Engineer: The target is A-type ATP synthase subunit F: MAGMEIVAIGDRDTVIGFKLAGVSSAFEVDDPESAKRILKDVFQMQNVGVVIITEKLADQIRAFIERLTESADLPILIEVPDKTGPKGGPDPIQALIKKAVGIEIKI

The starting antibody Fv, numbered sequentially along each chain, is: VH: EVQLQQFGAELVKPGASVKISCKASGYTFALDTIDWVKQSHGKSLEWIGDIFPLDGFKVYNQKFKGKATLTVDKSSSTAYMELRSLTSEDTAIYYCARRENNLLYHWGQGTSVTVSS VL: DIVMTQSPSSLSVSAGEKVTMSCKSSQSSSNSDFLANFLAWYQQKPGQPPKLLISGASNRASGVPDRFTGSGSGTDFTLTISSVQAEDLAVYYCQNAFGDSKTFGAGTKLELK

A model of the two together, with the target as the first chain:
């Protein structure tokens, strides 16, 4: 019940935002090959419940993601925008994180 | 039950290439990564790279890019590593290992590659 | 690249003694608690391939005797053998098994007097 980890993978701004929101396992990645390497390692872990990845990275490795998620019930992979513009709000990155965590909880 | 079969020795000339094999049995070959590890005599282990047989996705240690090429043949459950442009620095034992839960639980017996001048 | 530093390079002890060896990662601390899940210890006896002893810094692999204990967190890890046996003569390697470096330490050689 307790102890499921959340792992985030994305650009610098996304990683900083997830770390500030309390996601301790966040990796800055700017290329699809590095994203594949991390995803492969993470999907073999027993204690990861959710993987959050930016849409930009996910689009570049769509077939790889489909193969990984086809063979496993966990972790659940959630895609988020890799940037949220600072529009009117003081914490756009925090809003993105709450959306991602909220999606995981509802599932 | 899980077995990784490697053949014991290769003697090769400098400048040549060698391709060594790792035949797997006792598990679903396509679903687990195969890692390759170098050990020179009296020295530590060096990770060369790995390959995910399902789609052939490879990760190389930067030191071995251009030296090693990893491939698989899923129909025979066999992983291969080719080493090119061999020098005396490539003289070593080369292990394959099956990664399970991110750890190297099962190792082959190693192939000894000797590069002689 | 991540460097795994093991110390000491060798140990010479009598059977029945307690030994402790160290492994320190150069990994940044920002993800170090997560990355401890990828810290492994291997035993290599003469003429044999390495054998997994410890996963996730502290979890004994199947069939590994209780005298082997892994501990540590962050960047500092320890392998302890509570009562050394003759069959424990080997080199012990730690490894960071995450990412594209997957670096092994240089090893600690255990010898019996």
């Amino acid at each position: 019940m307790a102890g499921m980890e959340i792992v985030a993978i994305g650009d610098r701004d996304t990683v900083i935002g997830f770390k500030l929101a309390g996601v301790s396992s966040a990796f800055e990645v700017d290329d699809p090959e590095s994203a594949k390497r991390i995803l492969k390692d993470v999907f073999q872990m027993q204690n990861v419940g959710v993987v959050i990845i930016t849409e930009k990275l996910a689009d570049q490795i769509r077939a790889f993601i489909e193969r990984l998620t086809e063979s496993a019930d966990l972790p659940i992979l959630i895609e988020v925008p890799d940037k949220t513009g600072p529009k009117g709000g003081p914490d756009p990155i925090q809003a993105l994180i709450k959306k991602a965590v909220g999606i995981e909880i509802k599932i | 039950e899980v077995q990784l079969q490697q053949f014991g020795a290769e003697l090769v000339k400098p400048g040549a290439s060698v391709k060594i094999s790792c035949k797997a049995s006792g598990y679903t070959f396509a679903l687990d990564t195969i890692d390759w590890v170098k050990q020179s005599h009296g020295k530590s282990l060096e990770w060369i790279g790995d390959i995910f047989p399902l789609d052939g996705f490879k990760v190389y240690n930067q030191k071995f890019k251009g030296k090693a090429t990893l491939t698989v043949d899923k129909s025979s459950s066999t992983a291969y590593m080719e080493l090119r442009s061999l020098t005396s620095e490539d003289t070593a034992i080369y292990y394959c290992a099956r990664r399970e839960n991110n750890l190297l639980y099962h190792w082959g017996q190693g192939t000894s590659v000797t590069v002689s001048s | 690249d991540i460097v795994m530093t093991q110390s000491p390079s060798s140990l010479s002890v009598s059977a029945g003694e307690k030994v402790t060896m160290s492994c320190k990662s150069s990994q940044s601390s920002s993800n170090s608690d997560f990355l401890a899940n990828f810290l492994a210890w291997y035993q290599q006896k003469p003429g044999q391939p390495p054998k997994l002893l410890i996963s996730g810094a502290s979890n004994r692999a199947s069939g590994v005797p209780d005298r082997f204990t892994g501990s540590g967190s962050g960047t500092d890890f320890t392998l302890t053998i509570s009562s050394v046996q003759a069959e424990d003569l080997a080199v012990y390697y730690c490894q960071n098994a995450f990412g594209d470096s997957k670096t092994f330490g240089a090893g600690t050689k255990l010898e019996l007097k």

All structures and binding outcomes here are computed, not measured.

Heavy F57 rests on target K36, R37 and F64, light F98 on target F27, I38 and D41, and the light G99 backbone hydrogen-bonds to that D41. True or false: heavy F57I with light F98V/G99A binds less tightly than the start.

Analyst: True, it is predicted to bind far less tightly, with no reliable pose. Removing two aromatic rings may leave too little packing.

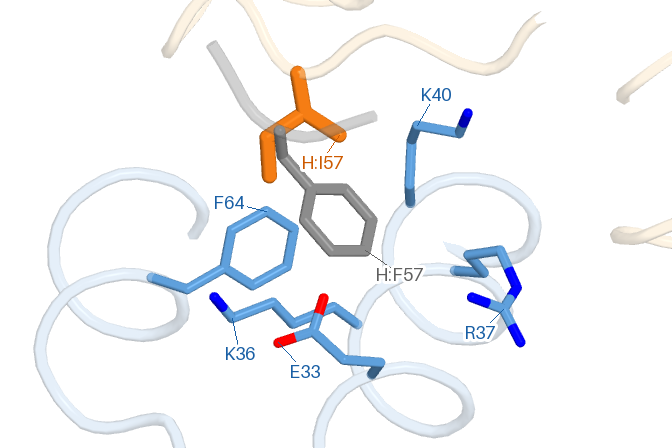
Heavy F57I is shown near target K36, R37 and F64, with the old side chain gray, the new orange and target residues blue. Each close-up shows one of several predicted models, with close polar atoms joined by dashes; the text goes by what most predictions agree on, which may be fewer bonds.

Engineer: Heavy F52 meets target K40, heavy L54 target R67, heavy N102 target D41 and Q44, and light S30 target K19. Is heavy F52L/L54N/N102D with light S30D a gain-of-binding variant?

Analyst: Yes, the predicted gain is large, and it becomes the incumbent. All four positions loosen or lose their contacts, so these don't explain it. Elsewhere, heavy D55 now lies against target F64 and heavy R99 against target Q44, suggesting a better overall seating.

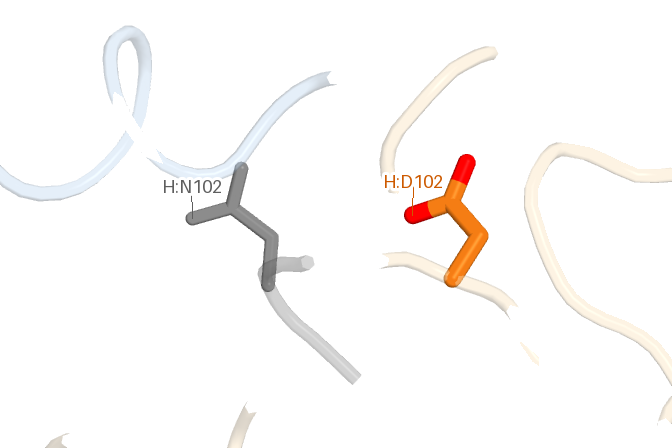
Heavy N102D is shown with the old binder overlaid on the new pose.

Engineer: Heavy D55 also forms a salt bridge with target R67. Light F34 covers a patch including target V7, F27 and M45, and light F98 shares that F27. Would heavy D55Q with light F34H/F98W outcompete the incumbent?

Analyst: No, it is predicted to lose badly, and its placement is uncertain. A lost charge pair, a polar ring on a greasy patch and a bulkier tryptophan could each contribute.

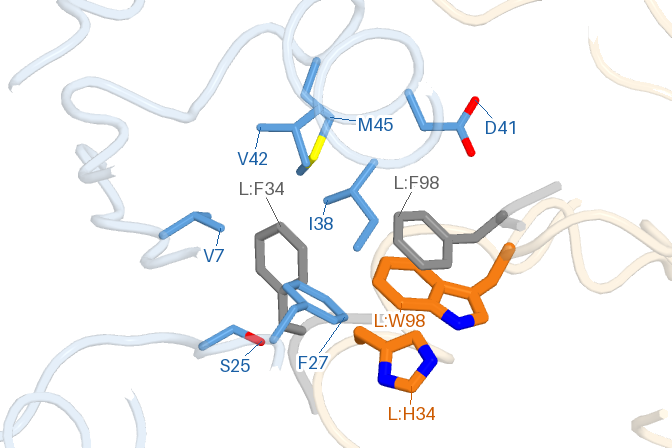
Light F34H/F98W is overlaid on the earlier pose near target V7, F27 and M45.

Engineer: Heavy T33 touches target K40 and Q44, heavy F57 spans target K36, R37, K40 and F64, and light K102 pairs with target D41. What would you expect from heavy T33N/F57W with light K102H?

Analyst: Expect much weaker binding. The tryptophan lies on target K40, F64 and L68, while the other two only graze their partners. Losing a hydrogen bond and a salt bridge probably outweighs the new packing.

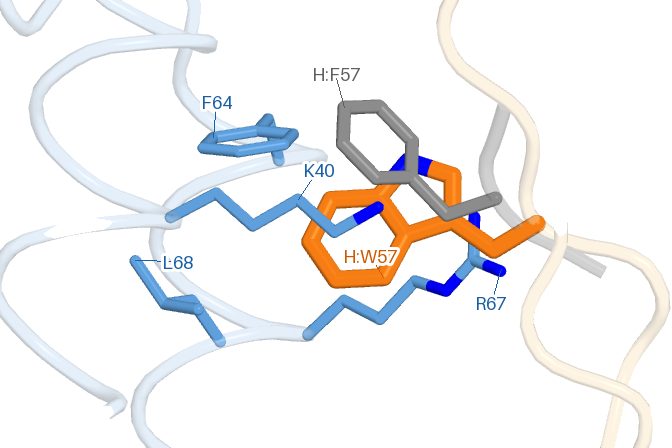
Heavy F57W appears near target K40, F64 and L68, with the old binder overlaid on the new pose.

Engineer: Heavy L31 grazes target S71, light F38 presses on target D41 and M45, and light F98 on target F27, I38 and D41. What's the effect of heavy L31F with light F38Y/F98M?

Analyst: Negative, and strongly so in the prediction. No dependable pose emerges, but an added hydroxyl or a lost ring may upset packing around target D41.

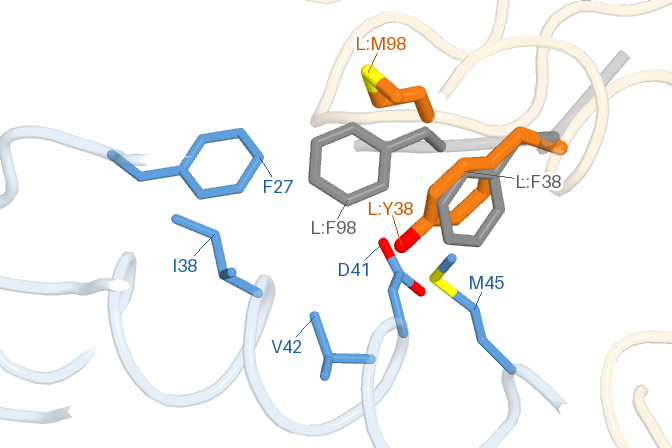
Light F38Y/F98M is shown with target F27, I38, D41 and M45.

Engineer: Heavy L31 and light A97 brush target S71 and D41 respectively. Heavy F57 covers target K36, R37, K40 and F64, and heavy R99 meets target Q44. Does heavy L31I/F57D/R99S with light A97L gain or lose affinity?

Analyst: It loses a great deal of predicted affinity. Heavy D57 pairs with target K36, heavy I31 and S99 make no lasting contact, and light L97 stays marginal. A salt bridge seems a poor substitute for broad aromatic packing.

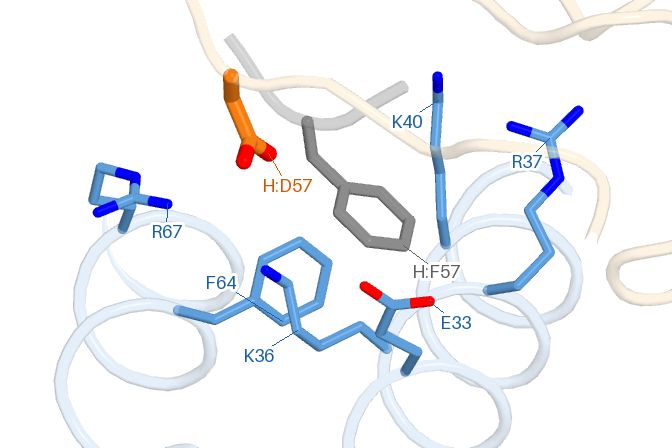
Heavy F57D is shown among target K36, R37, K40 and F64.

Engineer: Light N31 hydrogen-bonds to the target A26 backbone, while light F38 and G99 engage target D41. True or false: light N31Y/F38R/G99K binds less tightly than the incumbent.

Analyst: True, far less tightly as modelled, with no clear docking. Positive charges might seem suited to target D41, but burying them is costly, and lysine may not fit where glycine does.

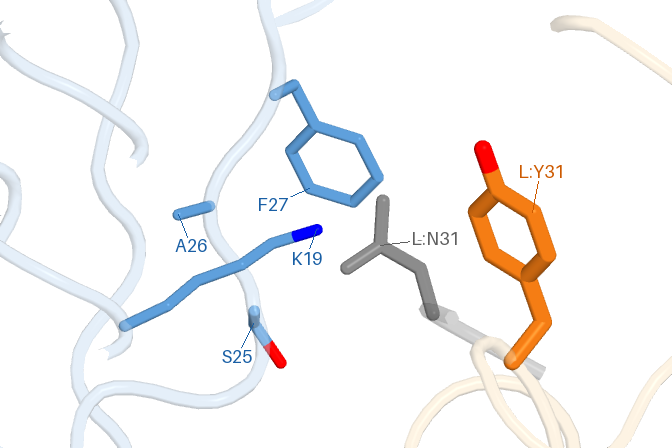
Light N31Y is shown beside target S25, A26 and F27.

Engineer: Light D30 skims target K19, light L35 leans on target F27, and light D100 on target R37. Would light D30Y/L35N/D100E outcompete the incumbent?

Analyst: No, it is expected to lose by a wide margin. Its contacts are unresolved, though asparagine plausibly covers target F27 less well than leucine.

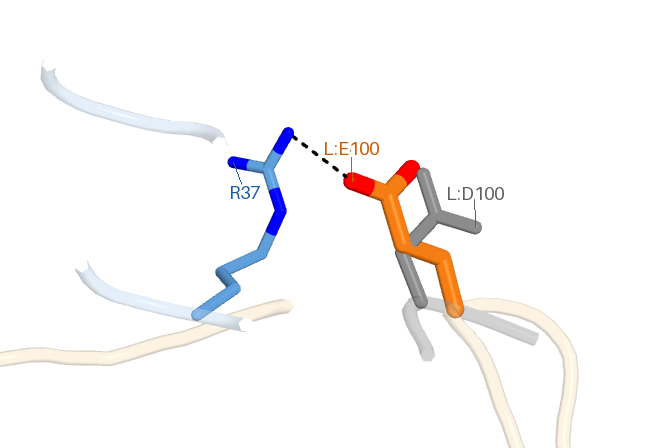
Light D100E is shown beside target R37.

Engineer: Heavy L52 grazes target K40 and F64, heavy G56 has no stable partner, and heavy V59 touches target R37. What would you expect from heavy L52F/G56D/V59F?

Analyst: Expect stronger binding; this becomes the incumbent. The restored heavy F52 rests on target K40, heavy F59 spreads over target K36, R37, K40 and F64, and heavy D56 stays free. Heavy D50 trades target K40 for R37. Rings lying along the long carbon stems of lysine and arginine probably help, though no swap is isolated.

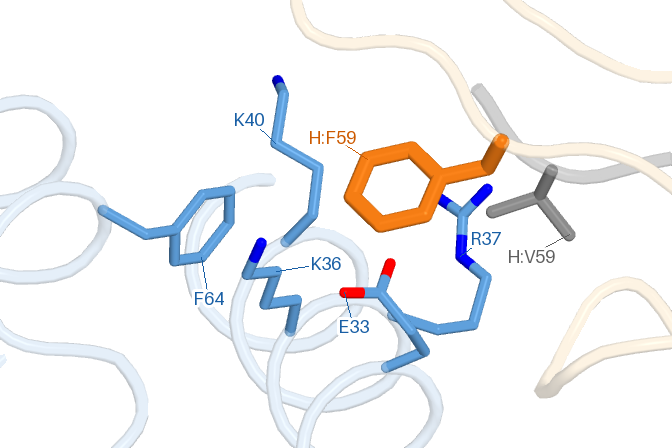
Heavy V59F is shown with target K36, R37, K40 and F64.

Engineer: Heavy F59 now covers that patch, heavy T33 hydrogen-bonds to target Q44, and light F38 meets target D41 and M45. What does heavy T33Y/F59Y with light F38L do to binding?

Analyst: Negative, by a large computed margin, with no trustworthy pose. The tyrosines may crowd the interface, while leucine may underfill its site.

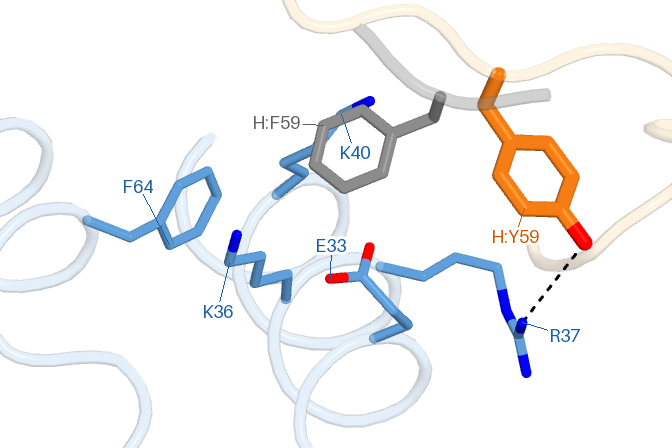
Heavy F59Y appears beside target K36, R37, K40 and F64.

Engineer: Light L35 and F98 contact target F27, light A97 brushes target D41, and light K102 pairs with that aspartate. Does light L35I/A97I/F98L/K102G gain or lose affinity?

Analyst: It loses heavily in the prediction and finds no settled position. Stripping both a ring and a countercharge from target D41 is a plausible cause.

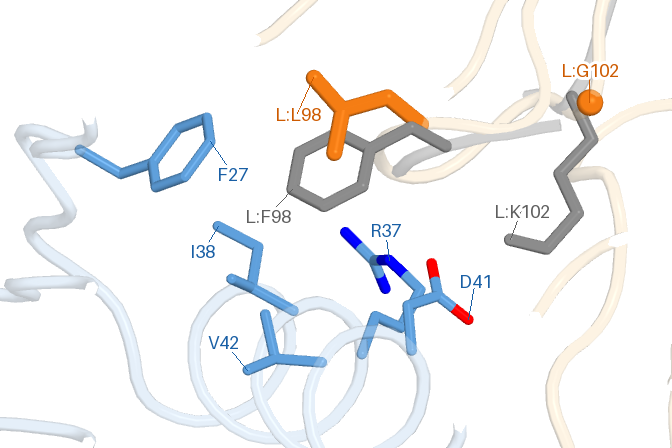
Light F98L/K102G is shown near target F27, I38 and D41.

Engineer: Heavy F29 has no lasting contact, and heavy F57 lies on target K40, F64 and R67. Light N31 bonds to target A26, and light K102 to target D41. True or false: heavy F29S/F57D with light N31L/K102R binds less tightly than the incumbent.

Analyst: True, it is predicted to bind less tightly. Heavy D57 pairs with target K40 and R67, and light R102 keeps the salt bridge. Light L31 touches target S25 and F27, but the hydrogen bond is gone. That and the missing heavy F57 ring may outweigh the new charge pairs.

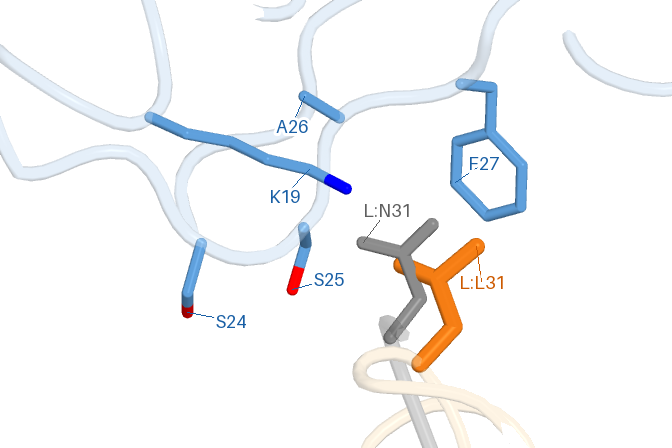
Light N31L appears beside target S25, A26 and F27.

Engineer: Heavy D50 pairs with target R37, heavy F52 meets target K40, light N31 target A26 and F27, and light F38 target D41 and M45. Is heavy D50Y/F52E with light N31R/F38G a gain-of-binding variant?

Analyst: No, modelled binding drops sharply, and the pose is unclear. It probably surrenders too much polar pairing and ring packing at once.

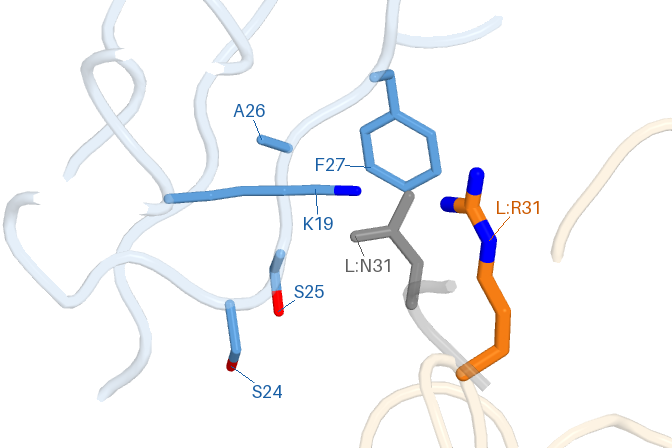
Light N31R is shown near target K19, A26 and F27.

Engineer: Heavy F57 and F59 share target K40 and F64, and light D100 now hydrogen-bonds to target S34. Would heavy F57P/F59L with light D100E outcompete the incumbent?

Analyst: No, it is predicted to fall far behind. Proline only skims target F64, and leucine keeps just target R37. Glutamate retains the hydrogen bond but approaches the like-charged target D31. Reduced aromatic cover is a likely cost.

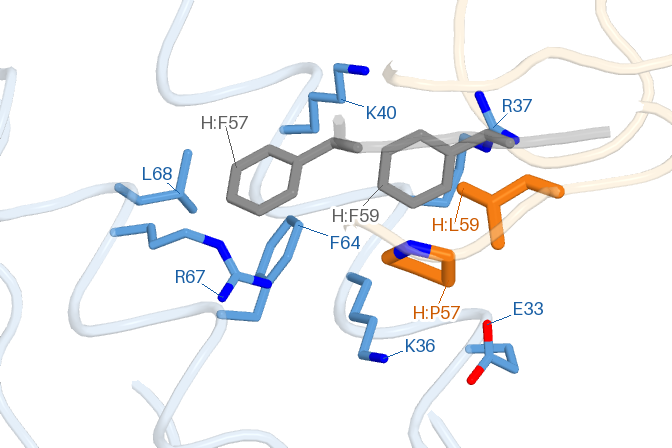
Heavy F57P/F59L is shown with target R37, K40, F64 and R67.

Engineer: Heavy F52 and F59 both touch target K40, and light N31 and L35 both touch target F27. What would you expect from heavy F52S/F59L with light N31L/L35I?

Analyst: Expect far weaker binding. Heavy S52 and light I35 disengage, heavy L59 misses target F64, and light L31 lacks the bond to target A26. Both chains seem to lose grip.

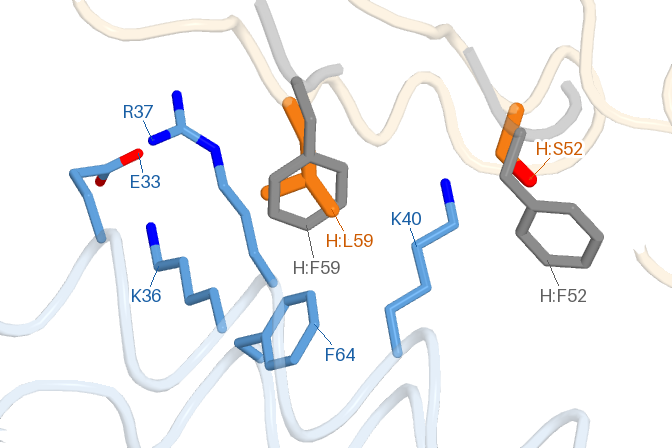
Heavy F52S/F59L appears near target K36, R37, K40 and F64.

Engineer: Heavy R99 grazes target Q44, light N37 rests on target M45, and light K102 pairs with target D41. What's the effect of heavy R99L with light N37T/K102R?

Analyst: Negative, with a large predicted loss. The salt bridge survives, but leucine loses touch and threonine scarcely reaches target M45. Heavy T33 and N101 also lose their hydrogen bonds to target Q44 and Q46, so the damage may be partly indirect.

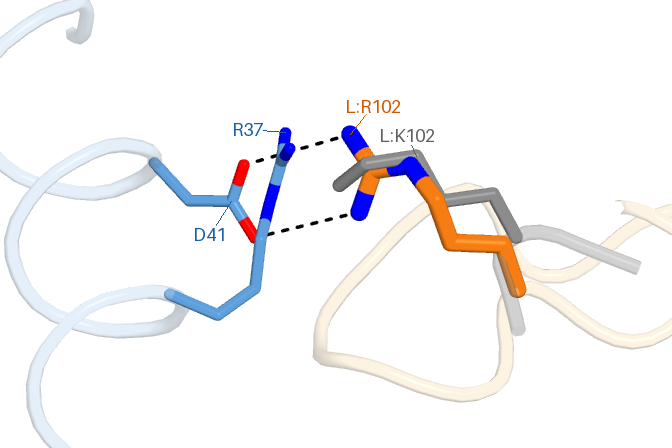
Light K102R is shown with target R37 and D41.

Engineer: Heavy T33 and N101 hold those glutamines in the incumbent, heavy D102 brushes target Q44 and M45, and light D30 pairs with target K19. Does heavy T33W/N101T/D102I with light D30Y gain or lose affinity?

Analyst: It loses much of its computed affinity, with no convincing pose. Bulky replacements for small polar residues may disrupt those pairings.

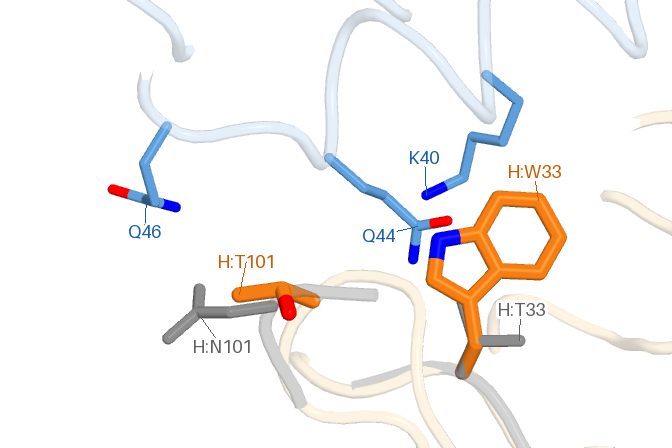
Heavy T33W/N101T is overlaid on the earlier pose near target K40, Q44 and Q46.

Engineer: Heavy D55 pairs with target R67, light F34 covers target V7, S25, F27 and M45, and light G99 and D100 bond to target D41 and S34 respectively. Is heavy D55R with light F34Y/G99A/D100E a gain-of-binding variant?

Analyst: No, predicted binding is far weaker, and no contacts can be assigned reliably. Arginine facing target R67 could repel, and a hydroxyl may suit the hydrophobic patch poorly.

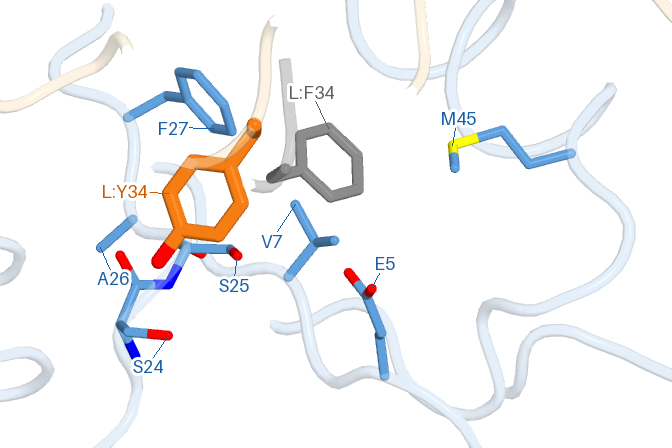
Light F34Y is overlaid on the earlier pose near target V7, S25, F27 and M45.

Engineer: Which design comes out best?

Analyst: The one carrying heavy L54N/G56D/V59F/N102D and light S30D, predicted to bind far better than the start: VH: EVQLQQFGAELVKPGASVKISCKASGYTFALDTIDWVKQSHGKSLEWIGDIFPNDDFKFYNQKFKGKATLTVDKSSSTAYMELRSLTSEDTAIYYCARRENDLLYHWGQGTSVTVSS VL: DIVMTQSPSSLSVSAGEKVTMSCKSSQSSDNSDFLANFLAWYQQKPGQPPKLLISGASNRASGVPDRFTGSGSGTDFTLTISSVQAEDLAVYYCQNAFGDSKTFGAGTKLELK

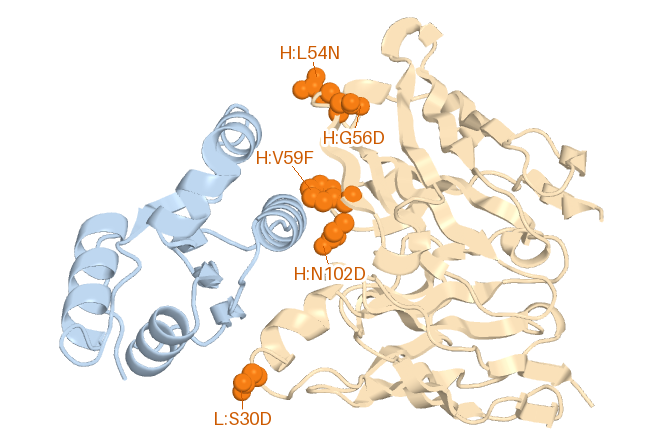
The whole complex shows the target in pale blue, the binder in pale orange and side chains changed from the start as orange spheres.

Engineer: What does this target want from a binder?

Analyst: The predictions favor aromatic cover on two patches. Heavy F52, F57 and F59 cover the helical face formed by target K36, R37, K40, F64 and R67. Light F34, F38 and F98, with light L35, cover the surface around target F27 and M45.

Around these, they favor complementary charges: heavy D50 and D55 for target R37 and R67, and light D30 and K102 for target K19 and D41. Small polar side chains at heavy T33 and N101 and light N31 and D100 supply hydrogen bonds, as does the light G99 backbone.

The swaps come in groups, so each position's needs remain an inference. Still, the predictions argue against shrinking those rings or making them polar, removing the paired charges, and crowding the small hydrogen-bonding residues.